Designing a minibinder against a uromodulin-like protein

Our target is a uromodulin-like protein from Osteoglossocephalai, or possibly one domain of it: ASPSRCLDPCLHYTALDDAWRSTDFDAVSGPRMCDSQRNWHGWYRLFLNNASVQMPERCVEKYKCGTDAPVWLTAPHPTTGDGVVEYGVCGSWTQGCCHFALSPILVKACLGNYYVYKFVSTAACNLAYCADSDKPHISW

We start from this 77-residue minibinder: DSRELQRRFEREMQAFLERLARRGVSDADIRRLADRKRREFARRHGLSEAEREAAAISGTLLLDKVLERQAREQRRQ

A model of the two together, with the target as the first chain:
């Protein structure tokens, strides 16, 4: 690899700390949050209230994560030896957990027990990437 | 650009669906009319394949959300 032009996303990420992104955040009566209109640049690390978290590896009930159809990761996160890996994501809706099979994202496991994500715009505003409130990573 | 087209589609579809629901149009007819509205929008604006897919996804979500809300409100009557 070229060390001068390729920054390690584990060290050069944008922190994304949106309380509404939580798997515990019910969007039924509130404003719909939207990942289709955000300008995604580079790599992101997820937080909830300053606690490092990850995307859920499980189906998330509709109307969670601040949106109508929550977006979750279809396989377990990688290990540090796997490098950058492409992952399928699903949006949960009325016909099941993967009612929407969406464009994949890139994920990398980092030393220090956390993950970074290269997100893409969701196809519609009714979709948003979830942060799993049940899987906080303990900071050392 | 594609983001502006998607926002316009969502606004027009939302308004359309809410008008149909207020008029008491049946769920089956709302679904049929929503599909027609989406196809007309796609033709009118010359949507690319990717833009058509985005409209199909958002159209499905908007439709189901409106119908689900209407069903819930009718149960409360």
């Amino acid at each position: 690899a070229s060390p001068s032009r390729c920054l390690d996303p584990c060290l050069h990420y944008t922190a994304l700390d949106d309380a509404w992104r939580s798997t515990d955040f019910d969007a039924v009566s509130g404003p719909r949050m939207c990942d289709s209109q955000r300008n995604w640049h580079g790599w992101y690390r997820l937080f909830l209230n300053n606690a490092s978290v990850q995307m859920p590896e499980r189906c998330v009930e509709k109307y969670k994560c601040g949106t109508d159809a929550p977006v979750w990761l279809t396989a377990p996160h990688p290990t540090t030896g796997d490098g950058v890996v492409e992952y399928g994501v699903c949006g949960s809706w009325t016909q099941g957990c993967c009612h929407f099979a969406l464009s994949p994202i890139l994920v990398k496991a980092c030393l220090g027990n956390y993950y970074v994500y290269k997100f893409v715009s969701t196809a519609a505003c009714n979709l948003a990437y979830c942060a799993d409130s049940d899987k906080p990573h303990i900071s050392w | 650009d594609s983001r502006e087209l998607q926002r316009r589609f969502e606004r027009e579809m939302q308004a359309f669906l809410e008008r149909l629901a207020r008029r008491g149009v049946s769920d089956a007819d709302i679904r049929r009319l929503a599909d027609r509205k989406r196809r007309e929008f796609a033709r009118r604006h010359g949507l690319s394949e990717a833009e058509r897919e985005a409209a199909a996804i958002s159209g499905t979500l908007l439709l189901d959300k409106v119908l689900e809300r209407q069903a819930r409100e009718q149960r409360r009557q």

The site on the target is made almost entirely of loops. It offers the aromatic rings of Trp93 and Phe100, with polar and charged residues around them. Every structure and every effect we discuss comes from a computed prediction of the complex, not from measurement.

The binder meets this surface mainly with its third helix. Its Ile57, Thr60 and Leu61 rest on the target's Phe100, and its Asp64 hydrogen-bonds to the target's Trp93 and Thr94. Its Lys65 and Glu68 form salt bridges with the target's Asp68 and Lys62, respectively. From the first helix, Arg3 and Arg7 reach the target's Asn39 and Gln37. Each candidate is made from, and compared with, the best design so far, which we call the working design. Changes always refer to the binder.

For binding to the target, our first change, R3Y, is predicted to be inconsequential. The arginine's hydrogen bond to the target's Asn39 gives way to a tyrosine lying against Gln37, and the binder's Arg7 loses its bond to that glutamine. These first-helix bonds seem replaceable. We keep the starting design.

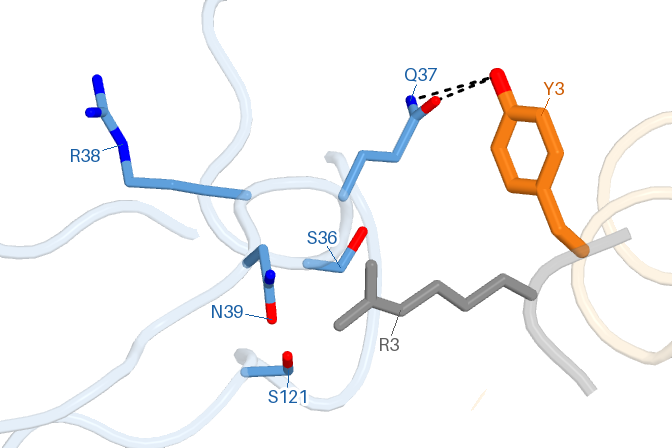
R3Y is shown near the target's Gln37 and Asn39, with the old side chain gray, the new one orange and target residues blue. These views use one predicted model apiece and draw its polar contacts as dashes; the text counts only contacts that most of the models share.

The predicted effect of I57V, D64N and K65R on binding is severely detrimental. Together they shorten a side chain on the target's Phe100, remove a charge beside its Trp93 and alter the partner of its Asp68. Each looks conservative, yet the binder can no longer be placed reliably, so we cannot assign blame.

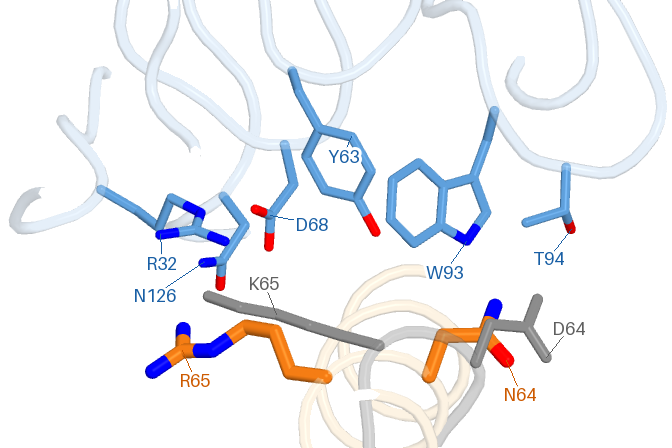
K65R and D64N are shown with the target's Arg32, Asp68, Trp93 and Thr94.

Here we examine T60E. Predicted binding is greatly enhanced by it. Threonine leaned on the target's Phe100, whereas glutamate lies against His99 and hydrogen-bonds to it. The binder shifts, bringing its Glu53 and Ala54 onto the target's Ala123 and Ala124, while the first-helix bonds and the bond from Asp64 to the target's Thr94 disappear. The longer side chain plausibly finds a polar partner that seats the helix better. This becomes the working design.

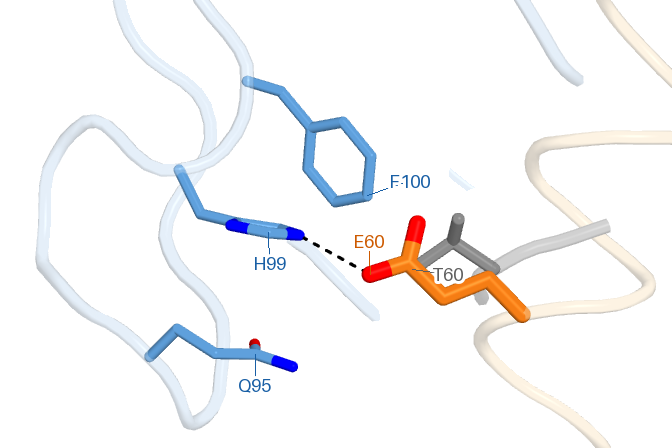
T60E is shown with the target's Gln95, His99 and Phe100.

A54P with L61Y is expected to leave the binder holding the target far less tightly. Proline moves from the target's Ala124 to Ala123. Tyrosine gains a hydrogen bond to the target's Asp68 but gives up leucine's contact with Phe100, and the binder's Ile57 leaves both alanines. Proline may strain the helix, or tyrosine may be too bulky; this pair cannot tell us which.

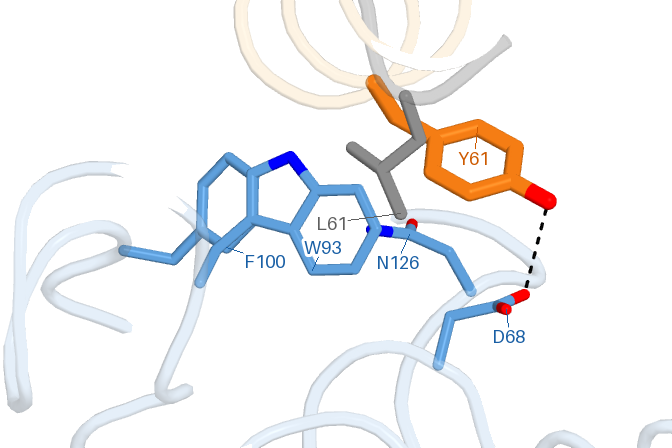
L61Y is shown among the target's Asp68, Trp93, Phe100 and Asn126.

For binding to the target, D64A is predicted to be very harmful. In the working design, aspartate hydrogen-bonds to the target's Trp93 and Gln95. Alanine still touches the tryptophan but cannot make those bonds, and the binder shifts, losing contact with the target's Ala124. The aspartate's polar tip apparently helps position the whole helix.

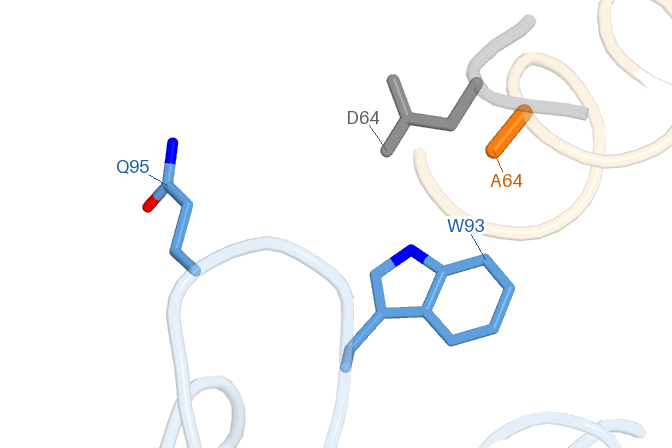
D64A is shown beside the target's Trp93 and Gln95.

The modelled effect of E53M, E60D and L61K on binding is strongly detrimental. The binder sits differently: methionine meets the target's Phe100, Leu102 and Ala124 instead of Ala123, and the shortened acid at position 60 abandons His99 for Trp93 and Thr94. Lysine pairs with the target's Asp68, but leaves Phe100 and approaches the positive Arg32. The new contacts seem a poor exchange for the old.

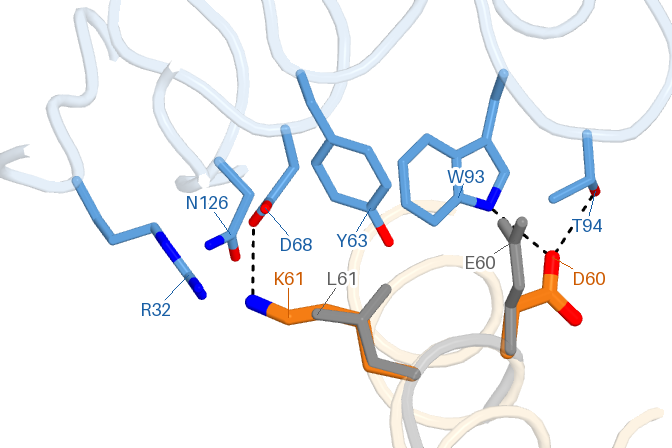
L61K and E60D are shown near the target's Arg32, Asp68, Trp93 and Thr94, with the old binder laid onto the new pose.

Here we examine S2N, E10K and K65L. Predicted binding is sharply diminished. Binder positions 2 and 10 only grazed the target to begin with. Leucine at 65 lies against the target's Tyr63, Asp68 and Trp93, but cannot keep lysine's salt bridge, and the binder shifts off the target's Ala124. The lost charge pair is a reasonable suspect, though it is not tested alone.

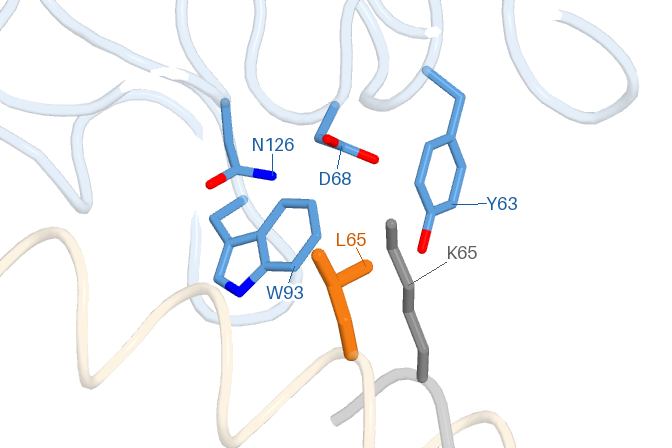
K65L is shown with the target's Tyr63, Asp68 and Trp93.

A54W, I57L and L61Y are expected to leave the binder attached far less tightly. No dependable arrangement emerges, so we have no new contacts to read. The original residues fit against the target's Ala124, Phe100 and Trp93, where there may be no room for added rings.

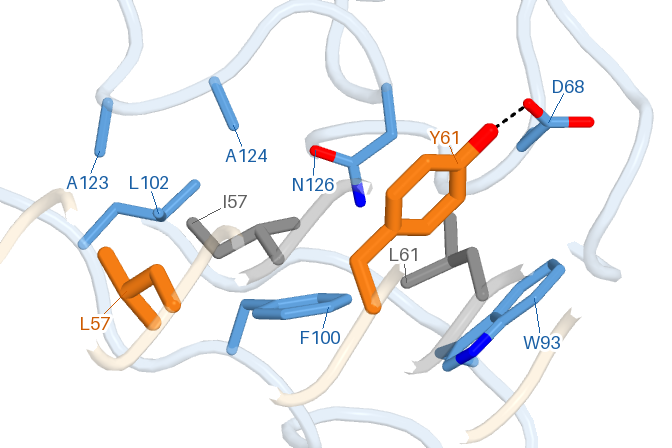
L61Y and I57L are shown with the target's Trp93, Phe100, Ala123 and Ala124.

For binding to the target, the combination of A54P, I57A and L61Y is predicted to be very harmful. Again the binder's placement is uncertain. Shrinking the isoleucine that covered the target's Phe100, Ala123 and Ala124 does not rescue the proline and tyrosine pair we saw earlier.

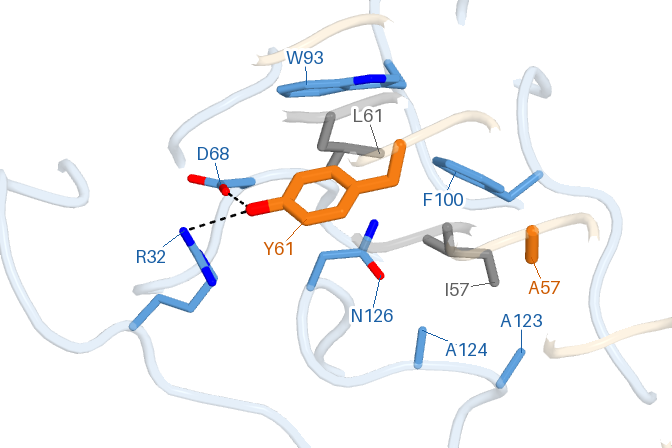
L61Y and I57A are shown with the target's Trp93, Phe100, Ala124 and Asn126.

The computed effect of I57L alone on binding is strongly detrimental. Leucine keeps the target's Phe100 and reaches Leu127, but lets go of Ala123 and Ala124, as do the binder's Glu53 and Ala54. Leucine and isoleucine are the same size, so shape is the likely explanation. Isoleucine branches nearer the backbone, which may suit this patch of small residues.

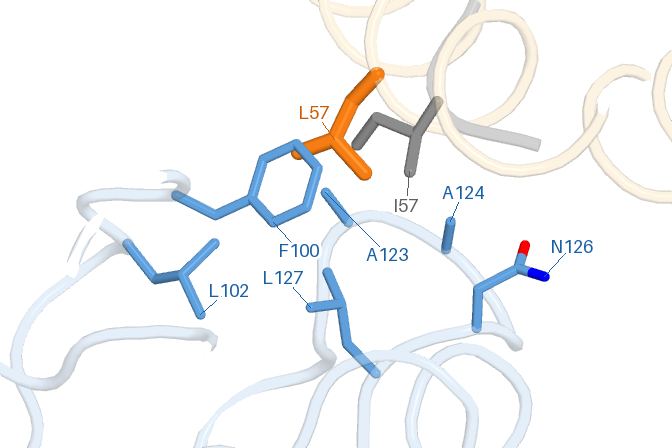
I57L is shown with the target's Phe100, Ala123, Ala124 and Leu127.

Here we examine S58T with L61I. Predicted binding is enhanced. Serine only brushed the target's Asn126, and threonine hydrogen-bonds to it. Isoleucine keeps leucine's target partners, Asp68, Trp93, Phe100 and Asn126, while the binder's Glu60 gains a bond to the target's Gln95. The gain may come from adding polar contacts while preserving the hydrophobic fit, though neither change can claim it alone. Both enter the working design.

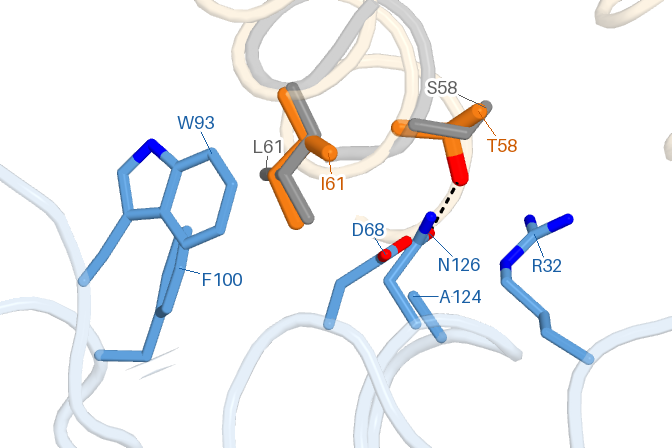
L61I and S58T are shown with the target's Trp93, Phe100 and Asn126.

A54S, D64S and E68P are expected to leave the binder with a much weaker grip. Ser54 trades contact with the target's Ala124 for a bond to the backbone of Ala123, and Ser64 holds the target's Trp93 but loses Gln95. Pro68 drops glutamate's links to the target's Lys62 and Thr94, and may also disturb the helix. Any of the three could contribute.

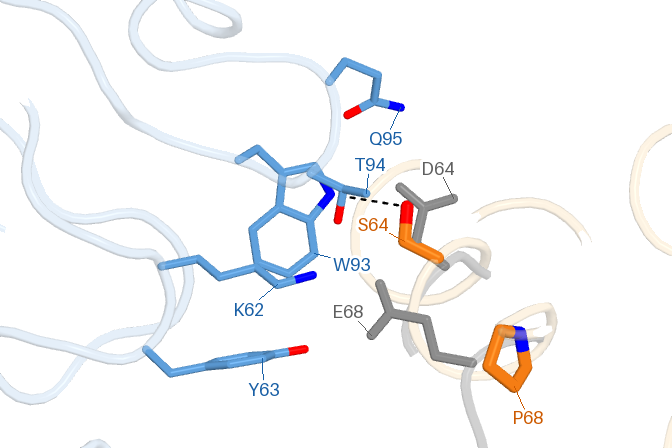
D64S and E68P are shown with the target's Lys62, Trp93, Thr94 and Gln95.

For binding to the target, R3L, I61R and D64N together are predicted to be very harmful. We get no trustworthy placement to inspect. Chemically, arginine brings a long, charged side chain where isoleucine lay on the target's Trp93 and Phe100, and asparagine removes the neighbouring acid's charge. Those seem likelier causes than the change facing the target's Gln37.

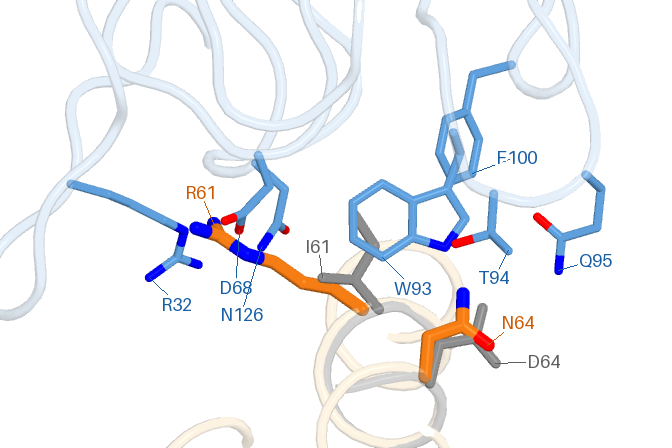
I61R and D64N are shown near the target's Trp93, Gln95 and Phe100, with the candidate laid onto the earlier design's pose.

The predicted effect of R3H and E68D on binding is neutral. Histidine rests on the target's Gln37 as arginine did. The binder's shorter acid at 68 no longer holds the target's Lys62 or Thr94, and its Glu60 loses the bond to Gln95, which suggests these links are dispensable. The working design stays as it is.

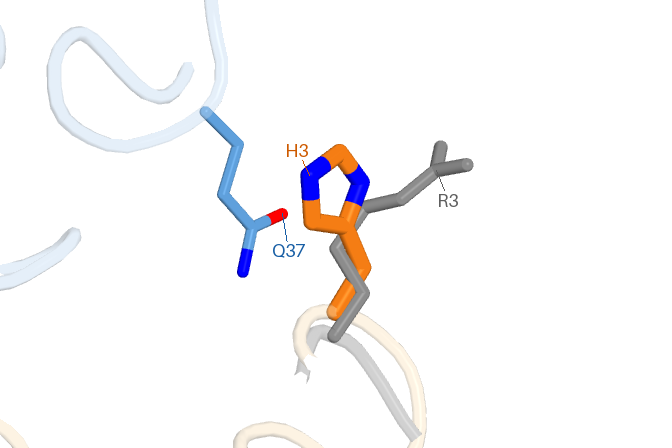
R3H is shown beside the target's Gln37.

Here we examine I30M, R36E and E53R. Modelled binding is enhanced. Positions 30 and 36, on the binder's second helix, make no lasting contact before or after. Arginine at 53 keeps glutamate's contact with the target's Ala123 and adds a hydrogen bond to the backbone of Ala101. Arginine is a good donor for backbone carbonyls, so this is an appealing explanation, but it is not isolated. We carry all three forward.

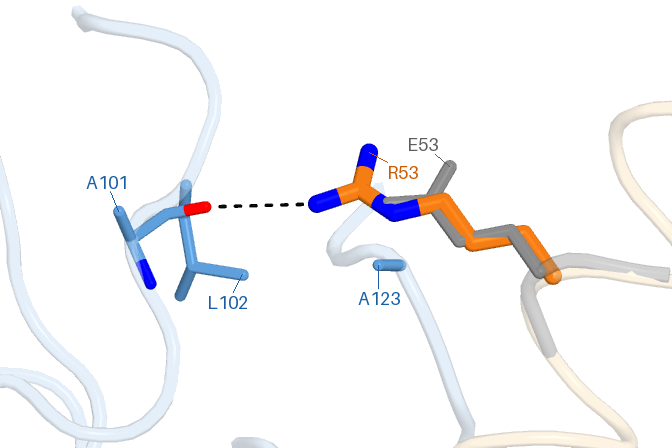
E53R is shown with the target's Ala101, Leu102 and Ala123.

R8L is expected to leave the binder holding the target about as tightly. Neither side chain at this first-helix position engages the target. The binder's Lys65 is no longer close to the target's positive Arg32, but no benefit follows, and the change is not kept.

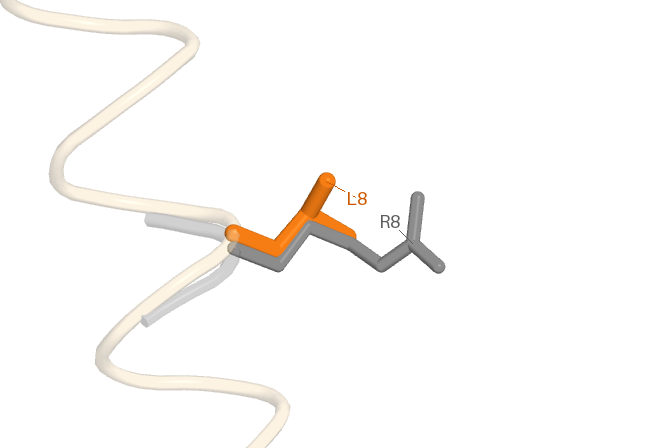
R8L is shown, with no target residue near enough to draw.

For binding to the target, V25K is predicted to be inconsequential. This binder loop position has no stable target contact as valine or lysine, which probably explains its tolerance. The same like charges separate, again without benefit, and we keep valine.

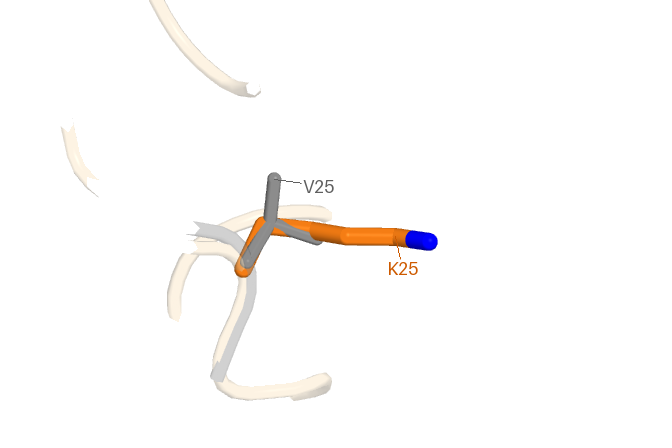
V25K is shown, with no target residue within drawing range.

The best design overall carries I30M, R36E, E53R, S58T, T60E and L61I. Its interface is confidently modelled, and it is predicted to bind far better than the start: DSRELQRRFEREMQAFLERLARRGVSDADMRRLADEKRREFARRHGLSEAERRAAAITGEILLDKVLERQAREQRRQ

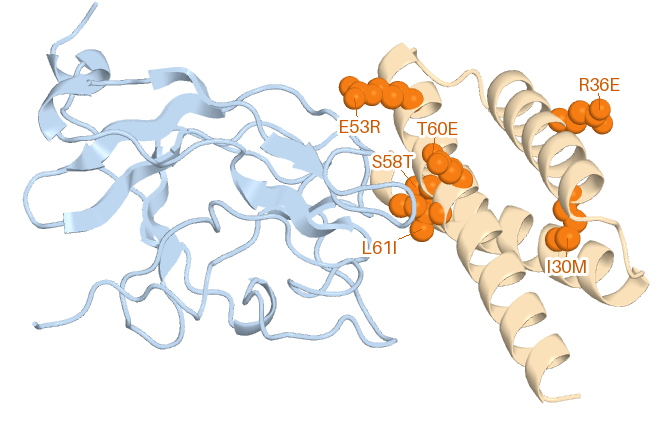
The whole final complex is shown with the target pale blue, the binder pale orange and the side chains that differ from the start as orange spheres.

So what does this target want? The predictions favor a helix with a closely fitted hydrophobic centre: isoleucine at binder position 57 against the target's Phe100, Ala123, Ala124 and Leu127, and isoleucine or leucine at 61 against its Trp93 and Phe100. Beside that centre, they favor glutamate at 60 for the target's His99 and aspartate at 64 for its Trp93 and Gln95. The evidence for 57, 60 and 64 is the clearest, because each was changed alone.

Grouped changes more tentatively support arginine at 53 for the target's Ala101 backbone, a small alanine at 54, threonine at 58 for its Asn126 and lysine at 65 for its Asp68. Binder positions 3, 8 and 25 appear tolerant, and 68 accepts a shorter acid. The predictions disfavor leucine at 57 and loss of the acid at 64 and, less certainly, rings or positive charges at 61 and proline in the third helix.